# Redesigning a minibinder for a plant phosphatase domain

The target is a tyrosine specific protein phosphatases domain-containing protein from flowering plants (Mesangiospermae).

Target sequence: MPNGVMQFLVPRDFDAFDLRLRLPAVISKLYKLASHNGGITYIHCTAGLGRAPAVALAYMFWILGYNLNEGHQLLQSKRPSFPKLEAIKLATADILTGLSKNCITLKWKNSSCSSVEISGLDIGWGQKIPLAYDEEKKAWFLERELPEGRYEYKYVVDGNWVCNEHEMKTKPNADGHVNNYIQVARDGTSDEEKAMRERLTGPDPDLTKEERLMIKEYLEQYTEQ

Starting binder: MDKREEKIWRALMLMIDLKFDDEDGEESEEDMKELMEILKELNDDDLKLLMKLFKAVVEVFDN

A model of the two together, with the target as the first chain:
Amino acid sequence: MPNGVMQFLVPRDFDAFDLRLRLPAVISKLYKLASHNGGITYIHCTAGLGRAPAVALAYMFWILGYNLNEGHQLLQSKRPSFPKLEAIKLATADILTGLSKNCITLKWKNSSCSSVEISGLDIGWGQKIPLAYDEEKKAWFLERELPEGRYEYKYVVDGNWVCNEHEMKTKPNADGHVNNYIQVARDGTSDEEKAMRERLTGPDPDLTKEERLMIKEYLEQYTEQ
Amino acid sequence: MDKREEKIWRALMLMIDLKFDDEDGEESEEDMKELMEILKELNDDDLKLLMKLFKAVVEVFDN
């Protein structure tokens, strides 16, 4: 089976996670640019599916003061998908409570190959990260700090795309394709942060006036890493 | 005023859809037609703002 076909079968949850991480940067840039023109943007926006509805809705929610579900209904000329709402909710929680990161270790236990790489994770399917060989352990390793969340990935061993059978695997998709996955846990969460994140990711999150000010301050001060 | 801002935002959303989203050929043609009509109505300053907004989105989503 051609390896390139497997790259295009990114699960829906992985796409929502990518939006979660990128939306604060997009909205920060849009907000700053709109503010520097002296104009205030008050918009009824009819948008298609995909990234445009997520950008529009996040801007309405974080900048323009809409309730999330009301903003969603207002945008609706076509049905937006649930993963985009969840991306906005999770990004909101990350802004208000911080994005937790943990170091993970992925391992390929085979010394007979010449190269081992990984694709997926937080970099997507079009790029690869080389693993380092450890002569003492006779294995290939990747240590990577990742935000909390679920990540799919696959090994590329001497150019061949393969799952590690000793790590978690997805169920086959409709085309029979399988990836590895890892769940990166959130550490150091207080009961207050947990309750706040649960409210913000629930069915109808609403923001207090103080929370809206914190979000705007965060977006104004946001710098790309 | 408000109509100007609506045009800029609508154009931005259309450009994002055309660039990143999986639309069929008929939807893309309709979106392109609407976009071109909006672009003809924007003055130079509005067009510059629209392009800055779109470039910012592309920079984030492509990297």
């Amino acid at each position: 089976m051609p390896n390139g076909v497997m790259q295009f079968l990114v699960p829906r949850d992985f796409d929502a996670f990518d939006l979660r991480l990128r939306l604060p940067a997009v909205i920060s840039k849009l907000y700053k640019l709109a503010s520097h023109n002296g104009g205030i943007t008050y918009i009824h926006c009819t948008a298609g599916l995909g990234r445009a509805p997520a950008v529009a809705l996040a801007y309405m929610f974080w900048i323009l003061g809409y309730n999330l579900n009301e903003g969603h209904q207002l945008l609706q000329s076509k049905r937006p998908s649930f993963p985009k709402l969840e991306a906005i909710k999770l990004a909101t929680a990350d802004i208000l409570t911080g994005l937790s990161k943990n170091c993970i270790t992925l391992k390929w236990k085979n010394s007979s190959c010449s190269s081992v790489e990984i694709s997926g994770l937080d970099i997507g399917w079009g790029q690869k990260i080389p693993l380092a060989y450890d002569e003492e352990k006779k294995a290939w390793f990747l240590e990577r700090e990742l935000p909390e969340g679920r990540y799919e990935y696959k090994y590329v061993v001497d150019g061949n795309w393969v799952c590690n059978e000793h790590e978690m695997k997805t169920k086959p998709n409709a085309d029979g394709h399988v990836n590895n996955y890892i769940q990166v846990a959130r550490d150091g969460t207080s009961d207050e942060e947990k309750a706040m994140r649960e409210r913000l990711t629930g069915p109808d999150p609403d923001l207090t006036k103080e929370e809206r000010l914190m979000i705007k301050e965060y977006l104004e001060q946001y710098t790309e890493q | 005023m408000d109509k100007r801002e609506e045009k800029i935002w609508r154009a931005l959303m259309l450009m994002i859809d055309l660039k990143f989203d999986d639309e069929d050929g008929e939807e893309s043609e309709e979106d392109m037609k609407e976009l071109m009509e909006i672009l003809k109505e924007l003055n130079d300053d509005d067009l510059k703002l629209l392009m800055k907004l779109f470039k910012a989105v592309v920079e984030v989503f492509d990297n």

All structures and effects on binding here are computed, not measured.

## The hydrophobic faces of helices 3 and 1

Problem: Each variant is compared with the template, the best design so far, initially the starting binder. On its helix 3, L49 touches target N37, and F61 nestles among target L19, R22, V26, R51 and V55. If L49M and F61D were the only differences, would predicted binding stay the same?

Solution: No, it would fall sharply, with no reliable pose. Putting a charged aspartate into a largely greasy pocket is probably costly, though L49M may share the blame.

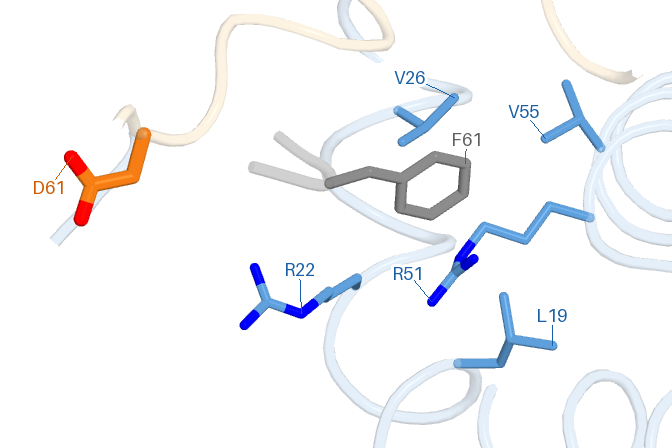
F61D, laid onto the earlier pose, near target L19, R22, V26, R51 and V55, with the old side chain gray, the new one orange and target residues blue. Here and below, any dashes link polar atoms that lie close in one sampled model; the description keeps to bonds found in a majority of the models.

Problem: F61R alone replaces the ring in that same target pocket. Does it help, hurt or make no difference?

Solution: It hurts predicted binding badly, again leaving no dependable pose. Arginine probably cannot reproduce the ring's packing, and it brings positive charge toward target R22 and R51.

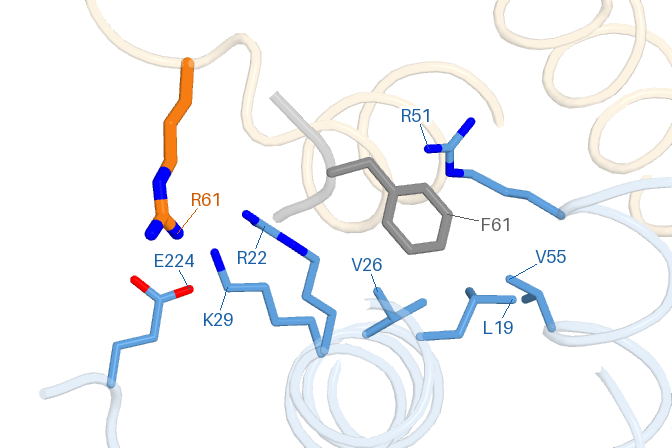
F61R, laid onto the earlier pose, with target L19, R22, V26, R51 and V55.

Problem: Binder L12 grazes target L30, and binder V57 rests against it. Does the L12F, V57M variant show enhanced affinity over the template?

Solution: No, predicted affinity is greatly diminished, and the model cannot place the binder confidently. Two larger side chains may crowd one spot, but their effects cannot be separated.

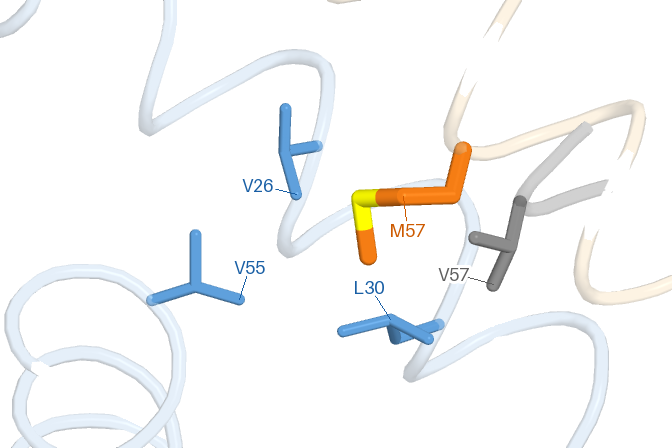
V57M with target V26, L30 and V55.

Problem: On helix 1, binder W9 lies against target I43 and Y59. Would W9D be a gain or a loss?

Solution: A large predicted loss, with no trustworthy pose. A small, charged aspartate presumably cannot cover the nonpolar surface that tryptophan does.

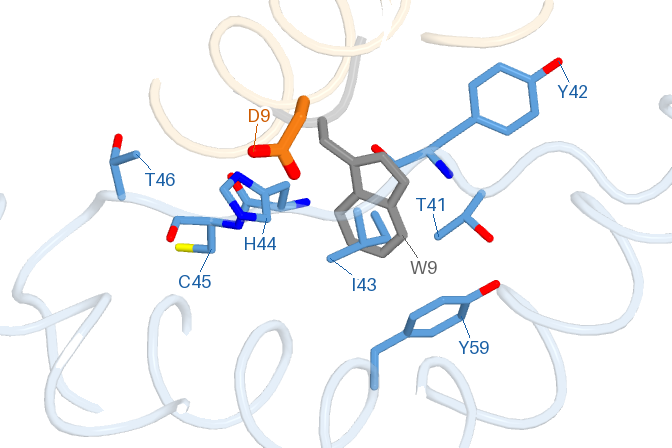
W9D with target residues T41 through T46 and Y59.

## Around target K29 and L30

Problem: Binder E59 forms a salt bridge with target K29. Does E59D strengthen the binder's hold?

Solution: No, predicted binding stays roughly where it was, so the template is unchanged. The shorter D59 makes no lasting target contact, and binder M13 loses touch with target A52. The bridge apparently contributes little, as is common for ion pairs exposed to water.

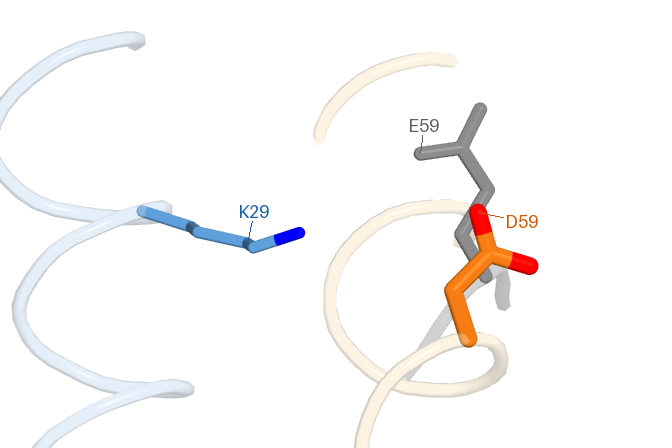
E59D with target K29.

Problem: Binder L53 sits against target L30 and L33. What's the likely effect of L53M?

Solution: Likely a gain in binding, and this variant becomes the template. M53 touches the same two leucines. Elsewhere, binder M1 meets target Y42 and binder L12 settles onto target L30, although binder R10 nears the like-charged target R79. Flexible methionine may let the neighboring surfaces fit more snugly.

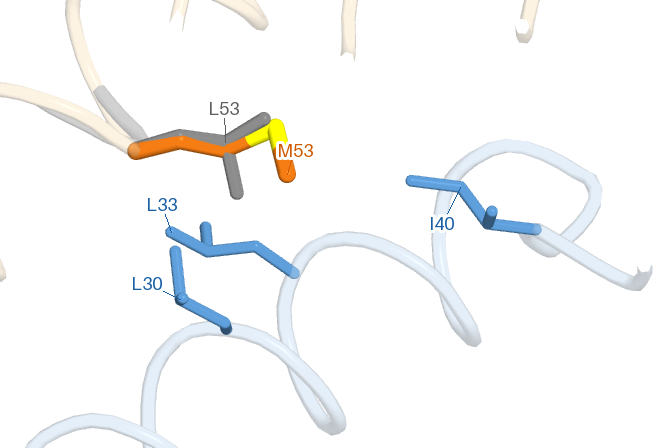
L53M, with the old binder laid onto the new pose, beside target L30, L33 and I40.

## The target's loops and arginines

Problem: Binder R10 leans on target T46 and hydrogen-bonds to it, backbone included, close to target R79. Binder A56 touches target K29. With R10E and A56E as the only differences, would predicted binding stay the same?

Solution: No, it would drop steeply. E10 has no stable target contact, while E56 still touches target K29 without forming a salt bridge. Binder W9 gains target L30, but binder K19 leaves target R12. Losing the hydrogen bonds may matter, though neither swap is tested alone.

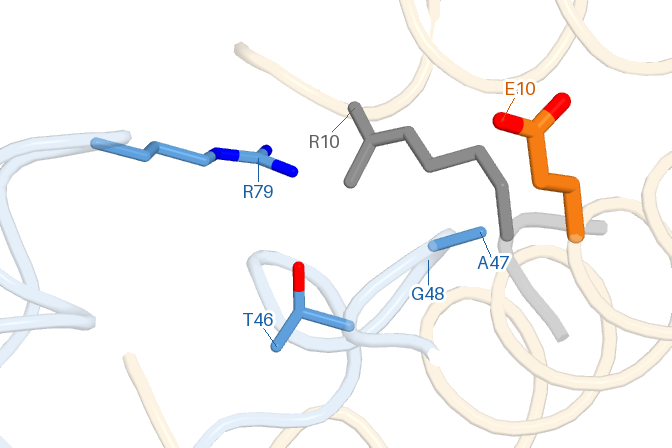
R10E with target T46, A47, G48 and R79.

Problem: In this template, binder F61 contacts target F17 as well as L19, R22, V26, R51 and V55. Is F61Y helpful, harmful or neutral?

Solution: Very harmful to predicted binding, with no convincing pose. Tyrosine adds only a hydroxyl, which suggests that the pocket lacks either room or a hydrogen-bonding partner for it.

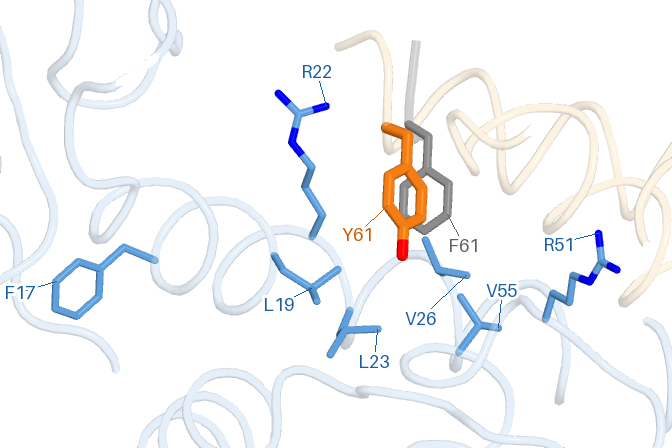
F61Y with target F17, L19, R22, L23, V26, R51 and V55.

Problem: Binder E6 brushes target H44, and binder F20 lies against target F14 and R51. Does the E6Q, F20E variant have enhanced affinity?

Solution: No, predicted affinity is comparable, and neither swap is kept. Q6 touches target Y42. E20 retains both of the ring's neighbors and adds a salt bridge to target R51 and a hydrogen bond to its backbone. However, the pose shifts, separating binder M15 from target L9 and binder K19 from target F8 and R12. Gains and losses may cancel.

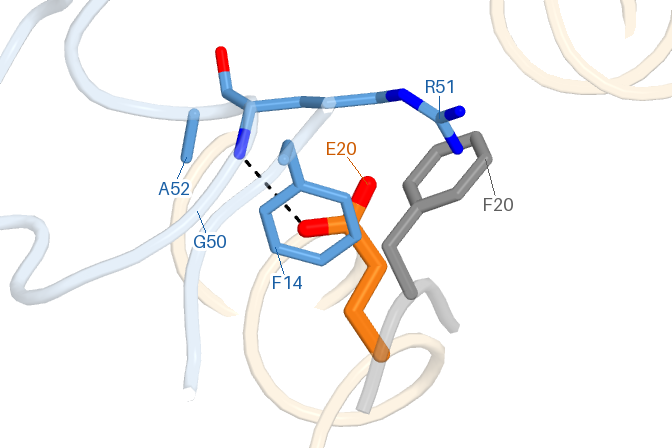
F20E with target F14, G50, R51 and A52.

Problem: Binder F20 still rests on target F14 and R51, while E27, on helix 2, skims target R79. Would F20D with E27Q be a gain or a loss?

Solution: A predicted gain, and both swaps join L53M in the template. D20 sits against target G50 and R51, with a salt bridge to R51 and a hydrogen bond to its backbone. Q27 still only skims target R79. As the pose shifts, binder W9 gains target L30, while binder M15 and K19 lose contacts with target F8, L9 and R12.

Glutamate made the same bonds without an overall gain, so aspartate's shorter reach may fit better. The accompanying swaps differ, however, so D20 cannot take sole credit.

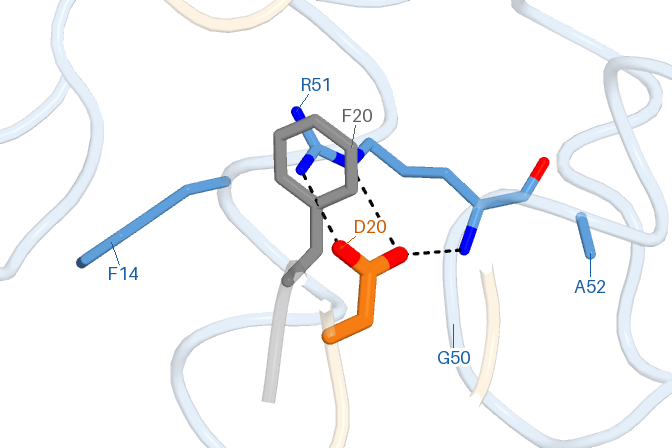
F20D with target F14, G50, R51 and A52.

## Packing along helices 1 and 3

Problem: Binder A56 touches target K29, and binder F61 fills the pocket around target L19 and V26. Does combining A56K and F61Y tighten the hold?

Solution: No, predicted binding gets much weaker, and the pose is uncertain. F61Y alone did similar damage in the previous template, so it could be enough here. Any repulsion between K56 and target K29 cannot be judged separately.

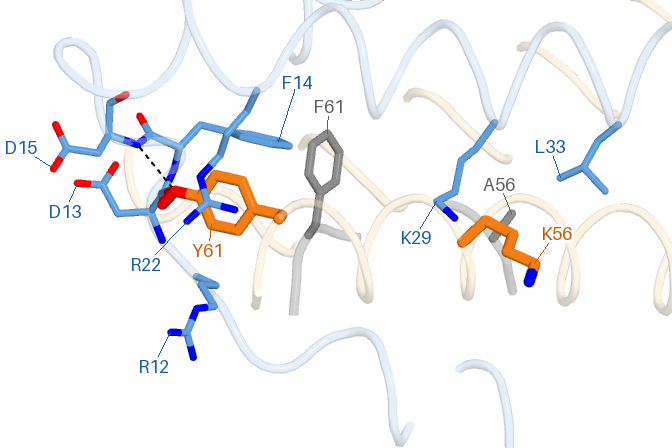
F61Y and A56K with target R12, D13, F14, D15, R22, K29 and L33.

Problem: Binder I16 presses against target R51 and A52. What should we expect from I16T?

Solution: Likely a loss in binding. T16 keeps target A52 but loses R51, and a new contact between binder V57 and target V26 does not compensate. Smaller, more polar threonine probably covers the arginine's hydrocarbon stem less well.

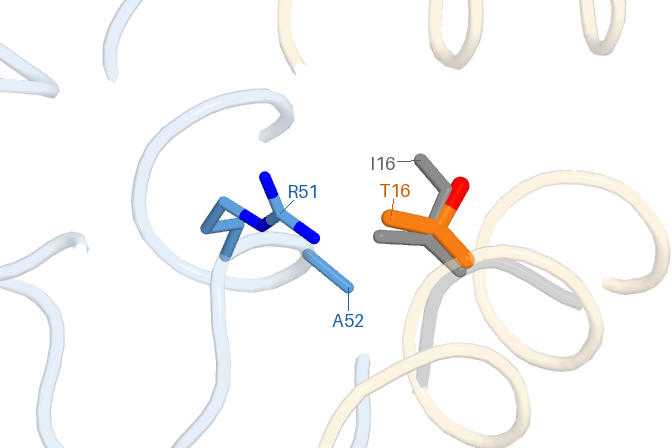
I16T with target R51 and A52.

Problem: Binder E6 only brushes target H44, and binder R10 now just grazes target C45, T46 and A47. If E6F and R10Y were the only changes, would predicted binding hold steady?

Solution: No, it would decrease greatly. Yet F6 packs against target Y42 and H44, and Y10 against target T46. These contacts do not explain the loss, and neither swap can be singled out.

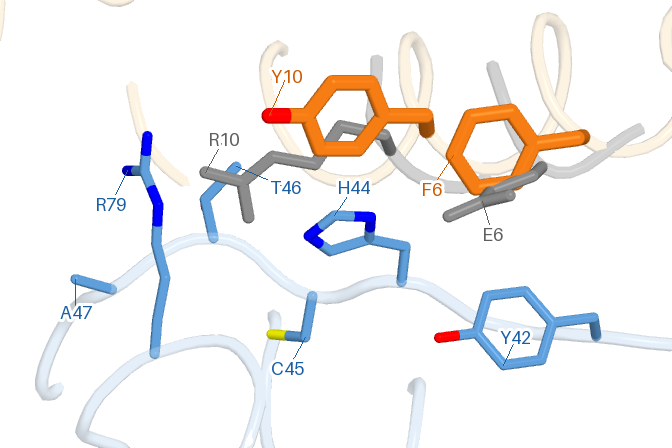
R10Y and E6F with target Y42, H44, C45, T46, A47 and R79.

Problem: Binder D2 has no persistent target contact, and binder A56 touches target K29. How would you rate D2K with A56I: helps, hurts or neutral?

Solution: The pair hurts predicted binding. K2 grazes target Y42, and I56 reaches target K29, L30 and L33. But binder L12 and V57 both lose target L30, and binder D20 loses target G50. The bulkier isoleucine may wedge its neighbors away, though D2K could contribute.

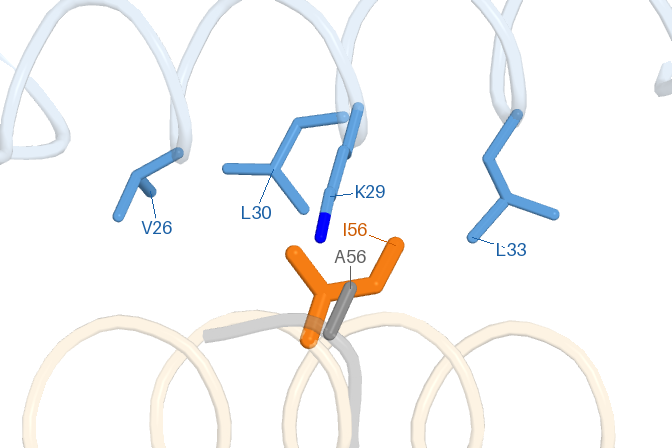
A56I with target V26, K29, L30 and L33.

Problem: Binder F61 contacts target L19, R22, V26, R51 and V55. Does the F61M variant show higher affinity than the template?

Solution: No, predicted affinity is far lower. M61 keeps target L19, R22 and V26 but loses R51 and V55. The pose shifts, and binder D20 loses its bonds to target R51 and its contact with target G50. In exchange, binder R10 and M13 touch target L49, and binder D17 hydrogen-bonds to the backbone of target R51. Being hydrophobic seems insufficient here without the ring's shape.

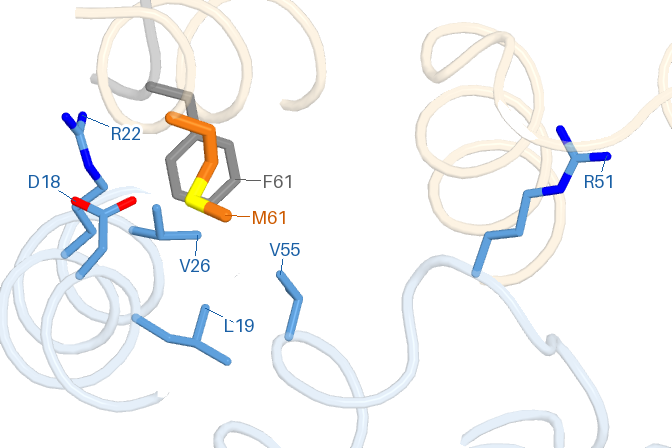
F61M with target D18, L19, R22, V26, R51 and V55.

## What this target wants

The best design carries F20D, E27Q and L53M. It has a confidently modelled interface and is predicted to bind far better than the starting binder.

Final binder: MDKREEKIWRALMLMIDLKDDDEDGEQSEEDMKELMEILKELNDDDLKLLMKMFKAVVEVFDN

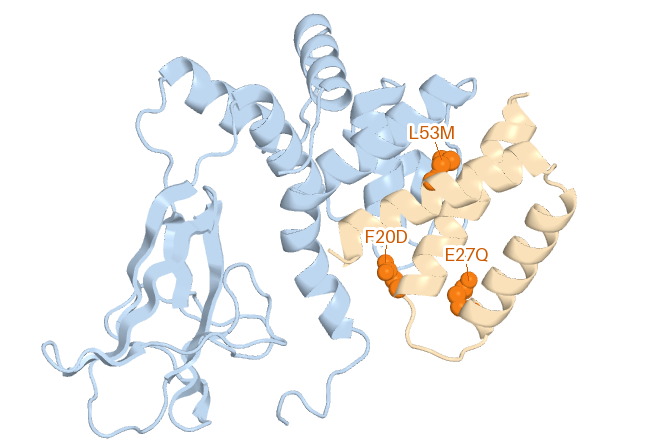
The final complex, with the target pale blue, the binder pale orange and side chains that differ from the start as orange spheres.

The predictions favor a closely fitted hydrophobic face. Binder position 61 wants phenylalanine among target L19, R22, V26, R51 and V55. Position 9 favors tryptophan over aspartate against target L30, I43 and Y59, and position 16 favors isoleucine over threonine against target R51 and A52. Methionine beats leucine at position 53, beside target L30 and L33. Binder M13, against target C45, A52 and A56, and binder V60, against target R22, A25, V26 and K29, also carry the interface, though neither is varied.

Among polar contacts, the predictions favor a short acidic side chain at binder position 20, facing target R51, at least alongside E27Q. The salt bridge from binder position 59 to target K29 looks dispensable.

The clearest things to avoid are charge, a hydroxyl or a flexible chain in place of binder F61, and aspartate in place of W9. Extra bulk at binder positions 12, 56 and 57 and replacements for R10 also fare poorly in the predictions, although that evidence comes only from paired swaps.